Redesigning an antibody against a DUF6948 domain-containing protein, one swap at a time

The target is a DUF6948 domain-containing protein from bacteria, and the sequence shown may be only one domain of it. Residues are numbered in order along each chain as shown.

Target sequence: MIGKTCIIRTNSAGVFLGTVKERKGKEVLLTDARRIWYWDGAATLSQLANEGTSKPGNCKFPAPVAEVLLTEAIEIIPATEAAIASIAAVPAWKK

Starting antibody, heavy and light variable domains: VH: QVQLKESGPGLVAPSQSLSITCTVSGFSLTSYFVHWVRQPPGKGLEWLGVIFTRGETEYNSALMSRLSINRDNSKSQVFLKLNSLQTDDTAIYYCARGDIKKRFLLDYWGQGTLVTVSA VL: DIQMTQSPASLSASVGETVTITCRASENIESFLAWYQHKQGKSPQLLVYNADNLAEGVPSRFSGSGSGTQFSLKINSLQPEDFGSYYCQHTLLLPVTFGGGTKLEIK

Predicted starting complex, target first:
Amino acid sequence: MIGKTCIIRTNSAGVFLGTVKERKGKEVLLTDARRIWYWDGAATLSQLANEGTSKPGNCKFPAPVAEVLLTEAIEIIPATEAAIASIAAVPAWKK
Amino acid sequence: QVQLKESGPGLVAPSQSLSITCTVSGFSLTSYFVHWVRQPPGKGLEWLGVIFTRGETEYNSALMSRLSINRDNSKSQVFLKLNSLQTDDTAIYYCARGDIKKRFLLDYWGQGTLVTVSA
Amino acid sequence: DIQMTQSPASLSASVGETVTITCRASENIESFLAWYQHKQGKSPQLLVYNADNLAEGVPSRFSGSGSGTQFSLKINSLQPEDFGSYYCQHTLLLPVTFGGGTKLEIK
Repeated sequence: MIGKTCIIRTNSAGVFLGTVKERKGKEVLLTDARRIWYWDGAATLSQLANEGTSKPGNCKFPAPVAEVLLTEAIEIIPATEAAIASIAAVPAWKK
Repeated sequence: QVQLKESGPGLVAPSQSLSITCTVSGFSLTSYFVHWVRQPPGKGLEWLGVIFTRGETEYNSALMSRLSINRDNSKSQVFLKLNSLQTDDTAIYYCARGDIKKRFLLDYWGQGTLVTVSA
Repeated sequence: DIQMTQSPASLSASVGETVTITCRASENIESFLAWYQHKQGKSPQLLVYNADNLAEGVPSRFSGSGSGTQFSLKINSLQPEDFGSYYCQHTLLLPVTFGGGTKLEIK
């Protein structure tokens, strides 16, 4: 997992896409991390990680942060490069 | 000075294999994707596949049993191989650049190389 | 797979005229559409990305429009160098697919 770009579901802080820098127990340090606050155009996080989104305009993904430490990761799914390209082009969600 | 140039065999017999080399300059294969596209005579463009920055590939499902894409980053080269050639594989073959920030846009193309599959 | 339907297949026009080429997607592709120009003997050239953004160096007489499933490429004040073929392509998901092309001939 180290060095891979993954989708991470946390116990209570939601879902992220980011590059895994460090792992220890349930803790995951991500770089270039982007929160997946809401996604559409994929049935599950598995499909999102394998294919990306068919409805990028409906997704709500904030601009990335340089780093985030997730303290309770519960699943880590490596994303394909096709999915990473799809997600990267989703416009930043901001108010 | 982004450039891509295809080099292929020209004429190949049916049932043989096609190998085409795309040589790139002005960018690194570790930073940009390379797609392959072909155009049969008198027909439209057909996407064949892509090799991504970490070496993952995706292929057109109609061709994936016969098709492979590989690369040598140190030589700035991408290789297309198509096995079990048929006459309807006759086409101009192009390589084109992709950028992760632009999804699956093909922003720069090579000039193409004609491959004729004939007995 | 998303299918792209392009019309007309062939078009003749005089220098100075305005022409419009259309492209329809079988599914909503939002604004993820590109237009390419392909002149005989040359590399295909990107004209428009994201439906309405001109690529660098493309003359302002070219413009793209549309979203969802219906898109257009407009060429104002047609010039002799605009002769060639034009293709649309969706950029939403793999596999990417192209319209059937439009051959533009100048009278």

Both the structures and the effects described here are computed, read from a prediction model's view of the interface, and no experiment has confirmed any of them.

Trial 1 made the swap E30G in the first light-chain CDR loop of the starting antibody. Computed binding went down sharply, so the starting design remained the best design so far. In the starting model, light-chain E30 does two jobs: it rests against the target's P56, and its side chain hydrogen-bonds to the backbone of the target's G57. With glycine there, the model could not settle on a reliable arrangement of the two proteins. A likely reason is that glycine has no side chain with which to do either job.

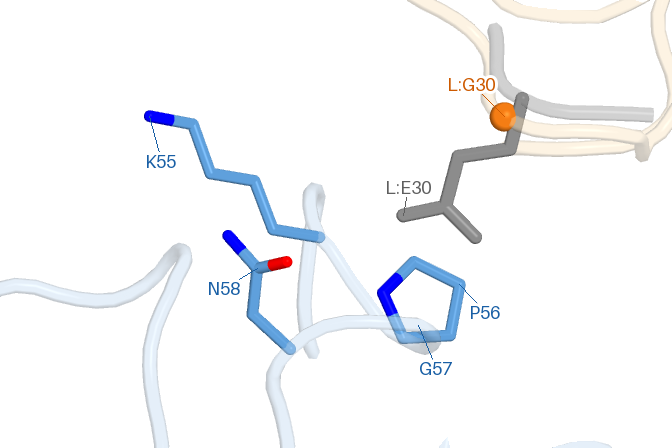
Light-chain E30G near target residues K55, P56, G57 and N58, with the old side chain in gray, the new one in orange and the target in blue. Only one of the repeated predictions is pictured each time, with dashes for its possible hydrogen bonds; a bond that most other predictions lack is treated as absent in the text.

Trial 2 stayed in the same light-chain loop with the swap F32Y. It outperformed the starting design in silico and became the best design so far, so Y32 was carried forward. Light-chain F32 lies against the target's P56, and tyrosine keeps that contact. The other recorded change is on the heavy chain, where the backbone of G55 now hydrogen-bonds to the target's E81. Tyrosine keeps the aromatic ring and adds a polar hydroxyl, which presumably suits a spot beside a proline at least as well, but the contacts don't show where the gain comes from.

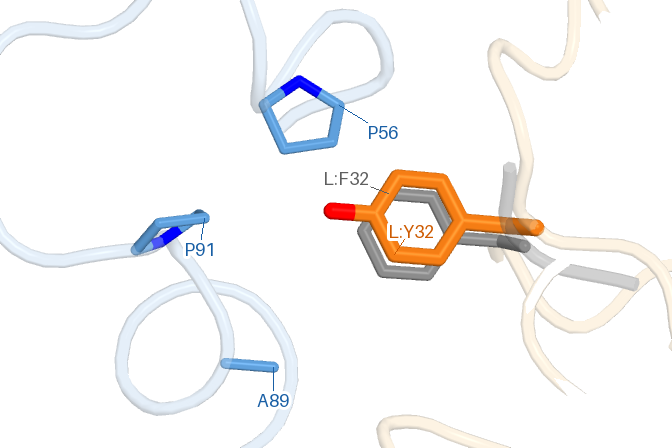
Light-chain F32Y near target residues P56, A89 and P91.

Trial 3 moved to the first heavy-chain CDR loop with the swap F33L. Computed binding went down, and the design with light-chain Y32 stayed in place. Heavy-chain F33 sits against the target's A85, while leucine made no lasting contact with the target. Two neighboring heavy-chain contacts also disappeared: the G55 backbone hydrogen bond to E81 and the contact between I100 and the target's A88. Both side chains are greasy, so the inference is that leucine lacks the size and flat aromatic surface that phenylalanine brings to this alanine.

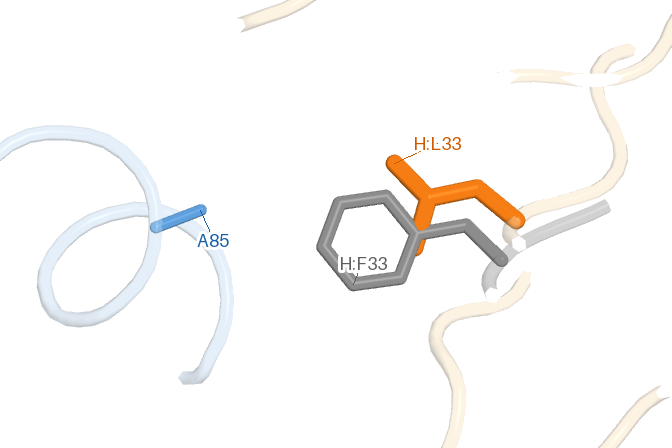
Heavy-chain F33L near target residue A85.

Trial 4 tested the swap E56Y in the second heavy-chain CDR loop. This one underperformed badly in silico and was not kept. Heavy-chain E56 has a mixed relationship with the target's E81. The two carry the same negative charge at close range, yet E56 also touches E81, hydrogen-bonds to it through its own backbone, and reaches E81's backbone with its side chain. Tyrosine removed the charge clash and still touched E81, but both hydrogen bonds were gone, as were those from the backbones of heavy-chain R54 and G55. The lost hydrogen bonds probably cost more than the relief of like charges gave back.

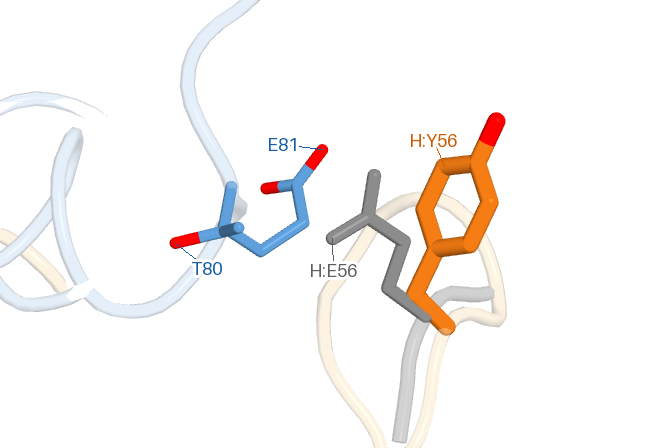
Heavy-chain E56Y near target residues T80 and E81.

Trial 5 made the swap L92N in the third light-chain CDR loop. Computed binding barely moved, and the best design so far kept its leucine. Light-chain L92 makes greasy contact with the target's S54 and P56. Asparagine gave that up and instead used its side chain to hydrogen-bond to the backbone of S54. One kind of contact seems to have paid for the other, which is plausible where a serine and a proline lie side by side.

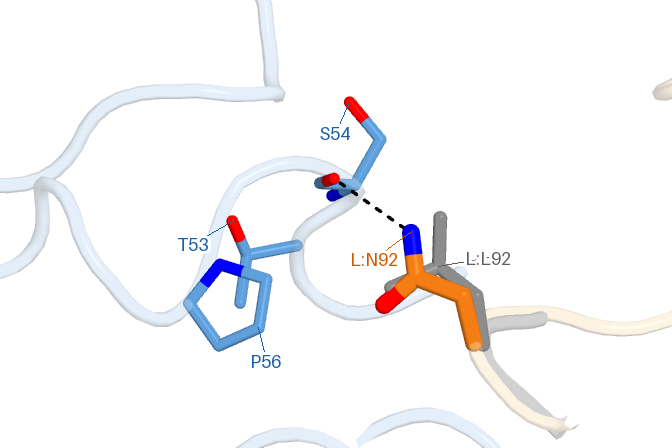
Light-chain L92N near target residues T53, S54 and P56.

Trial 6 returned to light-chain E30G, this time with Y32 beside it. Computed binding again dropped steeply, and E30 stayed. Here the glycine simply had no lasting contact with the target, and what E30 had made with P56 and G57 was lost. Tyrosine at the neighboring position did not rescue the swap, which fits the idea that a side chain is needed at position 30 itself.

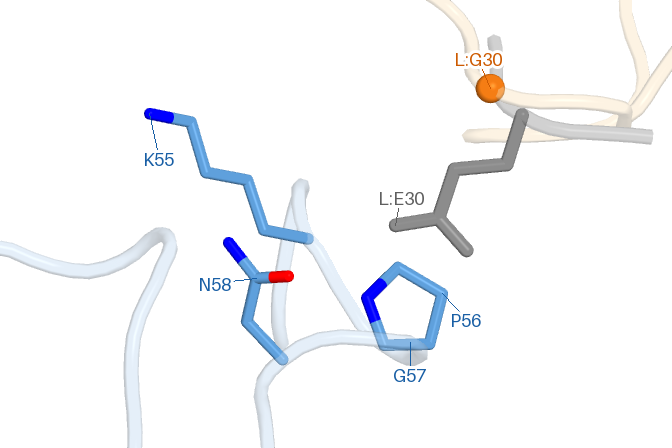
Light-chain E30G, on the design with Y32, near target residues K55, P56, G57 and N58.

Trial 7 tried a closer relative at the same light-chain position, E30D. It too fell far short of the best design so far in silico, and it was set aside. Aspartate carries the same negative charge as glutamate but is shorter. In the model it only grazed the target's K55, P56 and G57, without the hydrogen bond to the G57 backbone. Charge alone therefore seems not to be enough, and the extra length of glutamate probably matters.

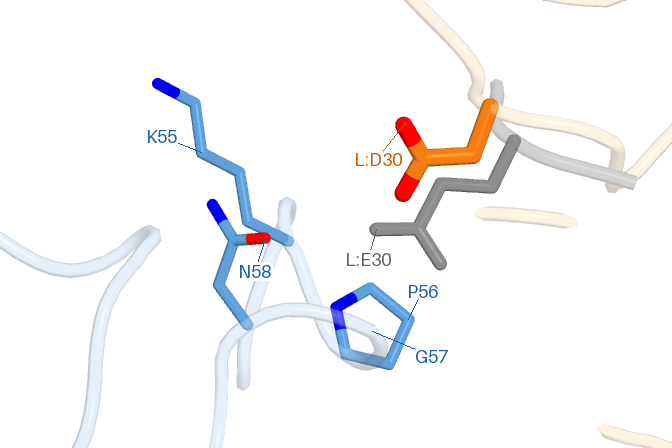
Light-chain E30D near target residues K55, P56, G57 and N58.

Trial 8 turned to the third heavy-chain CDR loop with the swap I100L. The prediction was essentially level, so isoleucine stayed. Heavy-chain I100 lies against the target's A85 and A88; leucine kept both and also touched I84. The two side chains are equally greasy and about the same size, so a near tie is unsurprising.

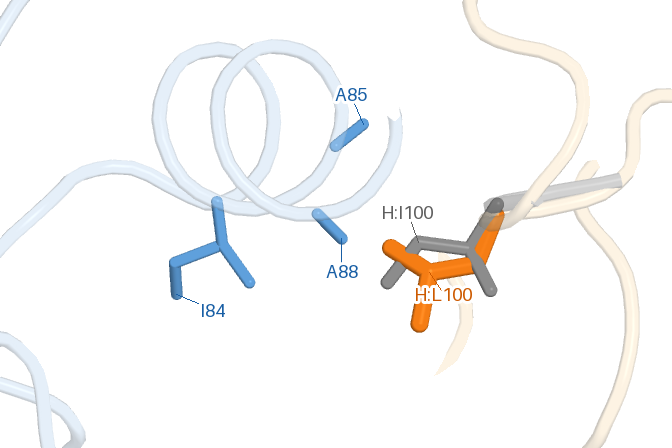
Heavy-chain I100L near target residues I84, A85 and A88.

Trial 9 put a much larger side chain at that heavy-chain position, I100W. Again there was no real change in computed binding, and I100 was retained. Tryptophan held on to A88 but let go of A85. Its bulk brought no clear reward and no clear penalty, which suggests that this spot is tolerant as long as something greasy fills it.

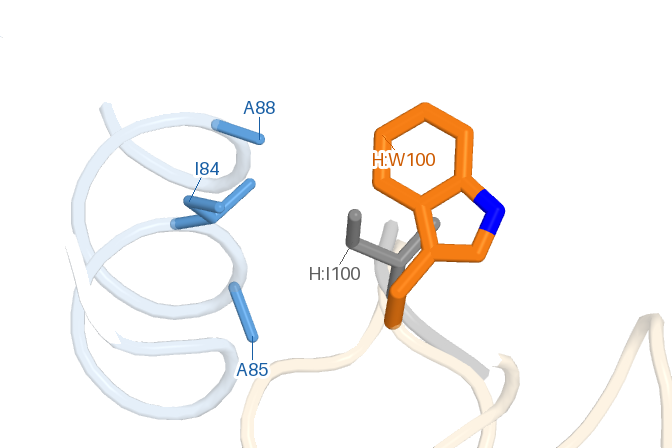
Heavy-chain I100W near target residues I84, A85 and A88.

Trial 10 made the swap F52V in the second heavy-chain CDR loop. Computed binding went down sharply, and F52 stayed. The phenylalanine covers both E81 and A82 on the target, whereas valine reached only E81. Nearby, G55 and E56 lost their backbone hydrogen bonds to E81, and E56 lost its side-by-side contact with it. Heavy-chain F33 picked up a new contact with E81, evidently not enough to compensate. Valine is greasy but small, so it is probably too short to cover what phenylalanine covers.

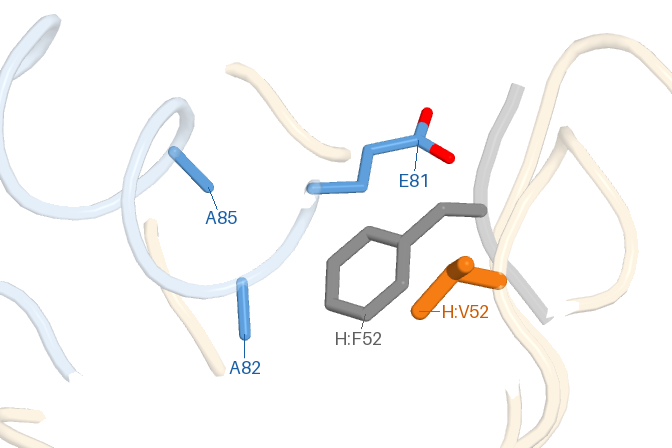
Heavy-chain F52V near target residues E81, A82 and A85.

Trial 11 made the swap E58F, just beyond the residues of that loop that meet E81. It outperformed the best design so far in silico and replaced it, so the working design now carried heavy-chain F58 and light-chain Y32. Heavy-chain E58 had touched the target's A82, while phenylalanine made no steady contact with the target at all. The contacts don't explain this gain.

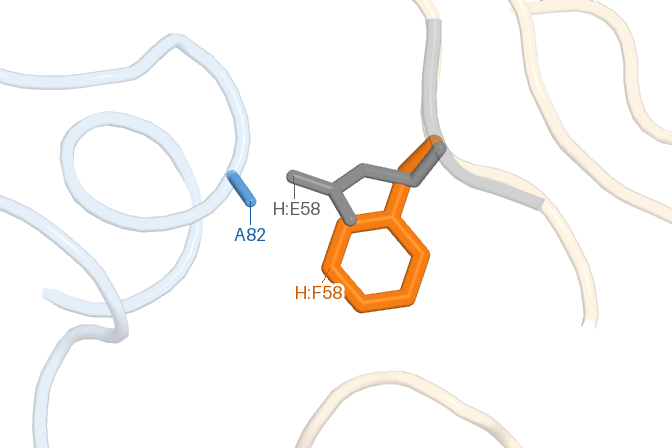
Heavy-chain E58F near target residue A82.

Trial 12 made the swap R103V in the third heavy-chain CDR loop. Computed binding went up again, and V103 joined F58 and Y32 in the best design so far. On paper the arginine looked busy: its side chain hydrogen-bonded to S86 and to the backbones of T53 and S86, and it lay against P56, S86 and A89. Valine kept only the contact with A89. Elsewhere on the heavy chain, the R54 side chain hydrogen-bonded to the backbone of G3, E56 touched T80, and F104 touched A82. One possible reason is that a small, greasy side chain suits an alanine better than a long, charged one.

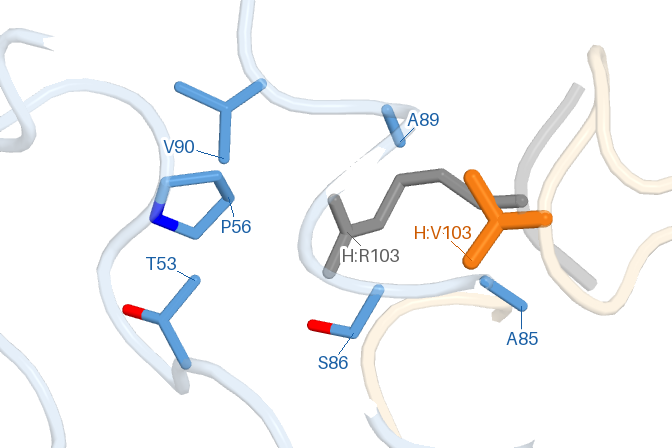
Heavy-chain R103V near target residues T53, P56, A85, S86, A89 and V90.

Trial 13 went back to light-chain position 30 with the swap E30F. It was far worse in silico, and glutamate stayed. The whole predicted arrangement shifted. Phenylalanine touched G57 and P91 but lost P56 and the hydrogen bond to the G57 backbone. Some contacts appeared, including a hydrogen bond from the light-chain Y32 side chain to the backbone of A89, but heavy-chain F33, I100 and F104 lost their contacts with A85, A88 and A82 respectively. Size without a polar end seems a poor substitute here.

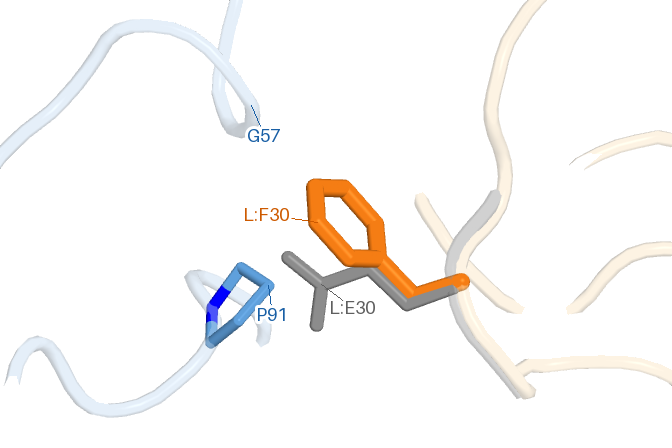
Light-chain E30F near target residues G57 and P91, with the old binder laid onto the new pose.

Trial 14 tested a small polar residue at the same light-chain position, E30T. Computed binding collapsed once more, and E30 was kept. Threonine found no lasting contact with the target, and the heavy-chain G55 backbone hydrogen bond to E81 vanished too. Threonine is polar but short, so it probably cannot stand in for glutamate's reach.

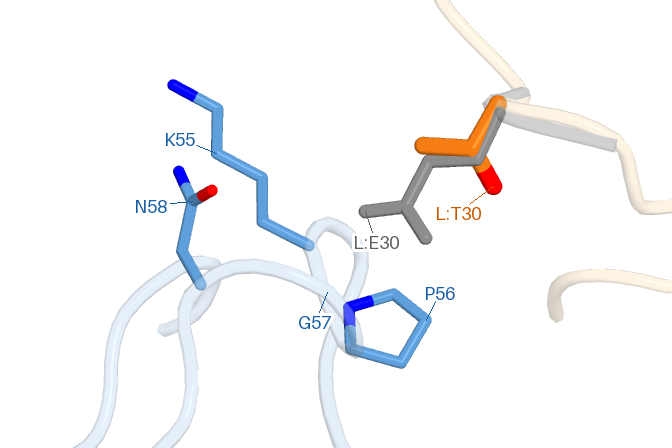
Light-chain E30T near target residues K55, P56, G57 and N58.

Trial 15 revisited the third light-chain CDR loop with the swap L92I. The result was about even, and leucine stayed. Isoleucine kept its contact with P56 but not the one with S54, and heavy-chain E56 lost its touch on T80. The two side chains are so alike in size and greasiness that little change is what one would expect.

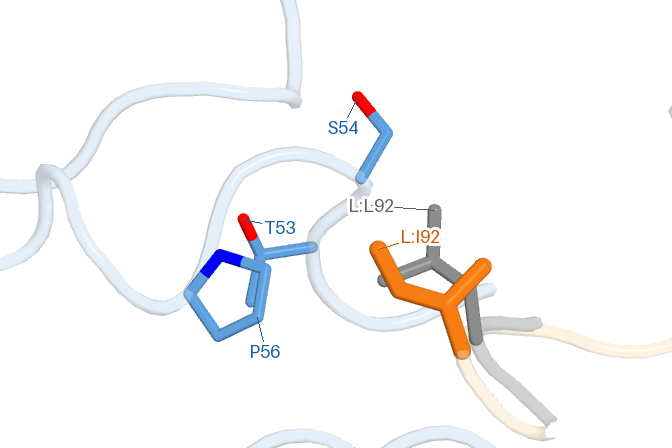
Light-chain L92I near target residues T53, S54 and P56.

The overall best design is therefore the one that emerged from trial 12, with heavy-chain E58F and R103V and light-chain F32Y. It is predicted to bind far better than the starting antibody, and its modelled interface is a confident one.

Final antibody, heavy and light variable domains: VH: QVQLKESGPGLVAPSQSLSITCTVSGFSLTSYFVHWVRQPPGKGLEWLGVIFTRGETFYNSALMSRLSINRDNSKSQVFLKLNSLQTDDTAIYYCARGDIKKVFLLDYWGQGTLVTVSA VL: DIQMTQSPASLSASVGETVTITCRASENIESYLAWYQHKQGKSPQLLVYNADNLAEGVPSRFSGSGSGTQFSLKINSLQPEDFGSYYCQHTLLLPVTFGGGTKLEIK

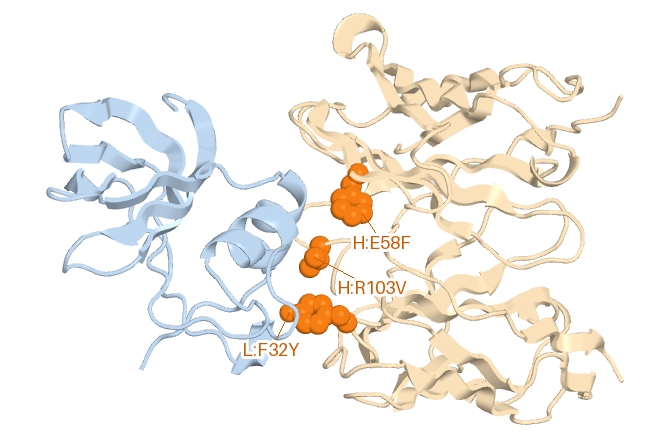
The whole final complex, with the target in pale blue, the binder in pale orange and the side chains that differ from the start as orange spheres.

What do the predictions say this target wants from a binder? Most firmly, a glutamate at light-chain position 30, long enough to lie against P56 and polar enough to hydrogen-bond to the backbone of G57. Glycine, aspartate, threonine and phenylalanine all fell far short, so the predictions favor avoiding side chains there that are short or purely greasy.

On the heavy chain, they favor phenylalanine at positions 33 and 52, where it covers A85 and the E81–A82 stretch; the smaller leucine and valine did worse. They also favor keeping glutamate at position 56, despite its like charge near E81, because tyrosine lost the hydrogen bonds. Position 103 favored a small, greasy valine beside A89 over arginine, a reminder that a longer list of contacts need not mean stronger predicted binding.

Two positions look forgiving. Heavy-chain 100 accepted isoleucine, leucine or tryptophan against the target's alanines, and light-chain 92 accepted leucine, isoleucine or asparagine near S54 and P56. Tyrosine at light-chain 32 and phenylalanine at heavy-chain 58 were both favored, but for reasons the contacts leave open, so they are better treated as observations than as rules.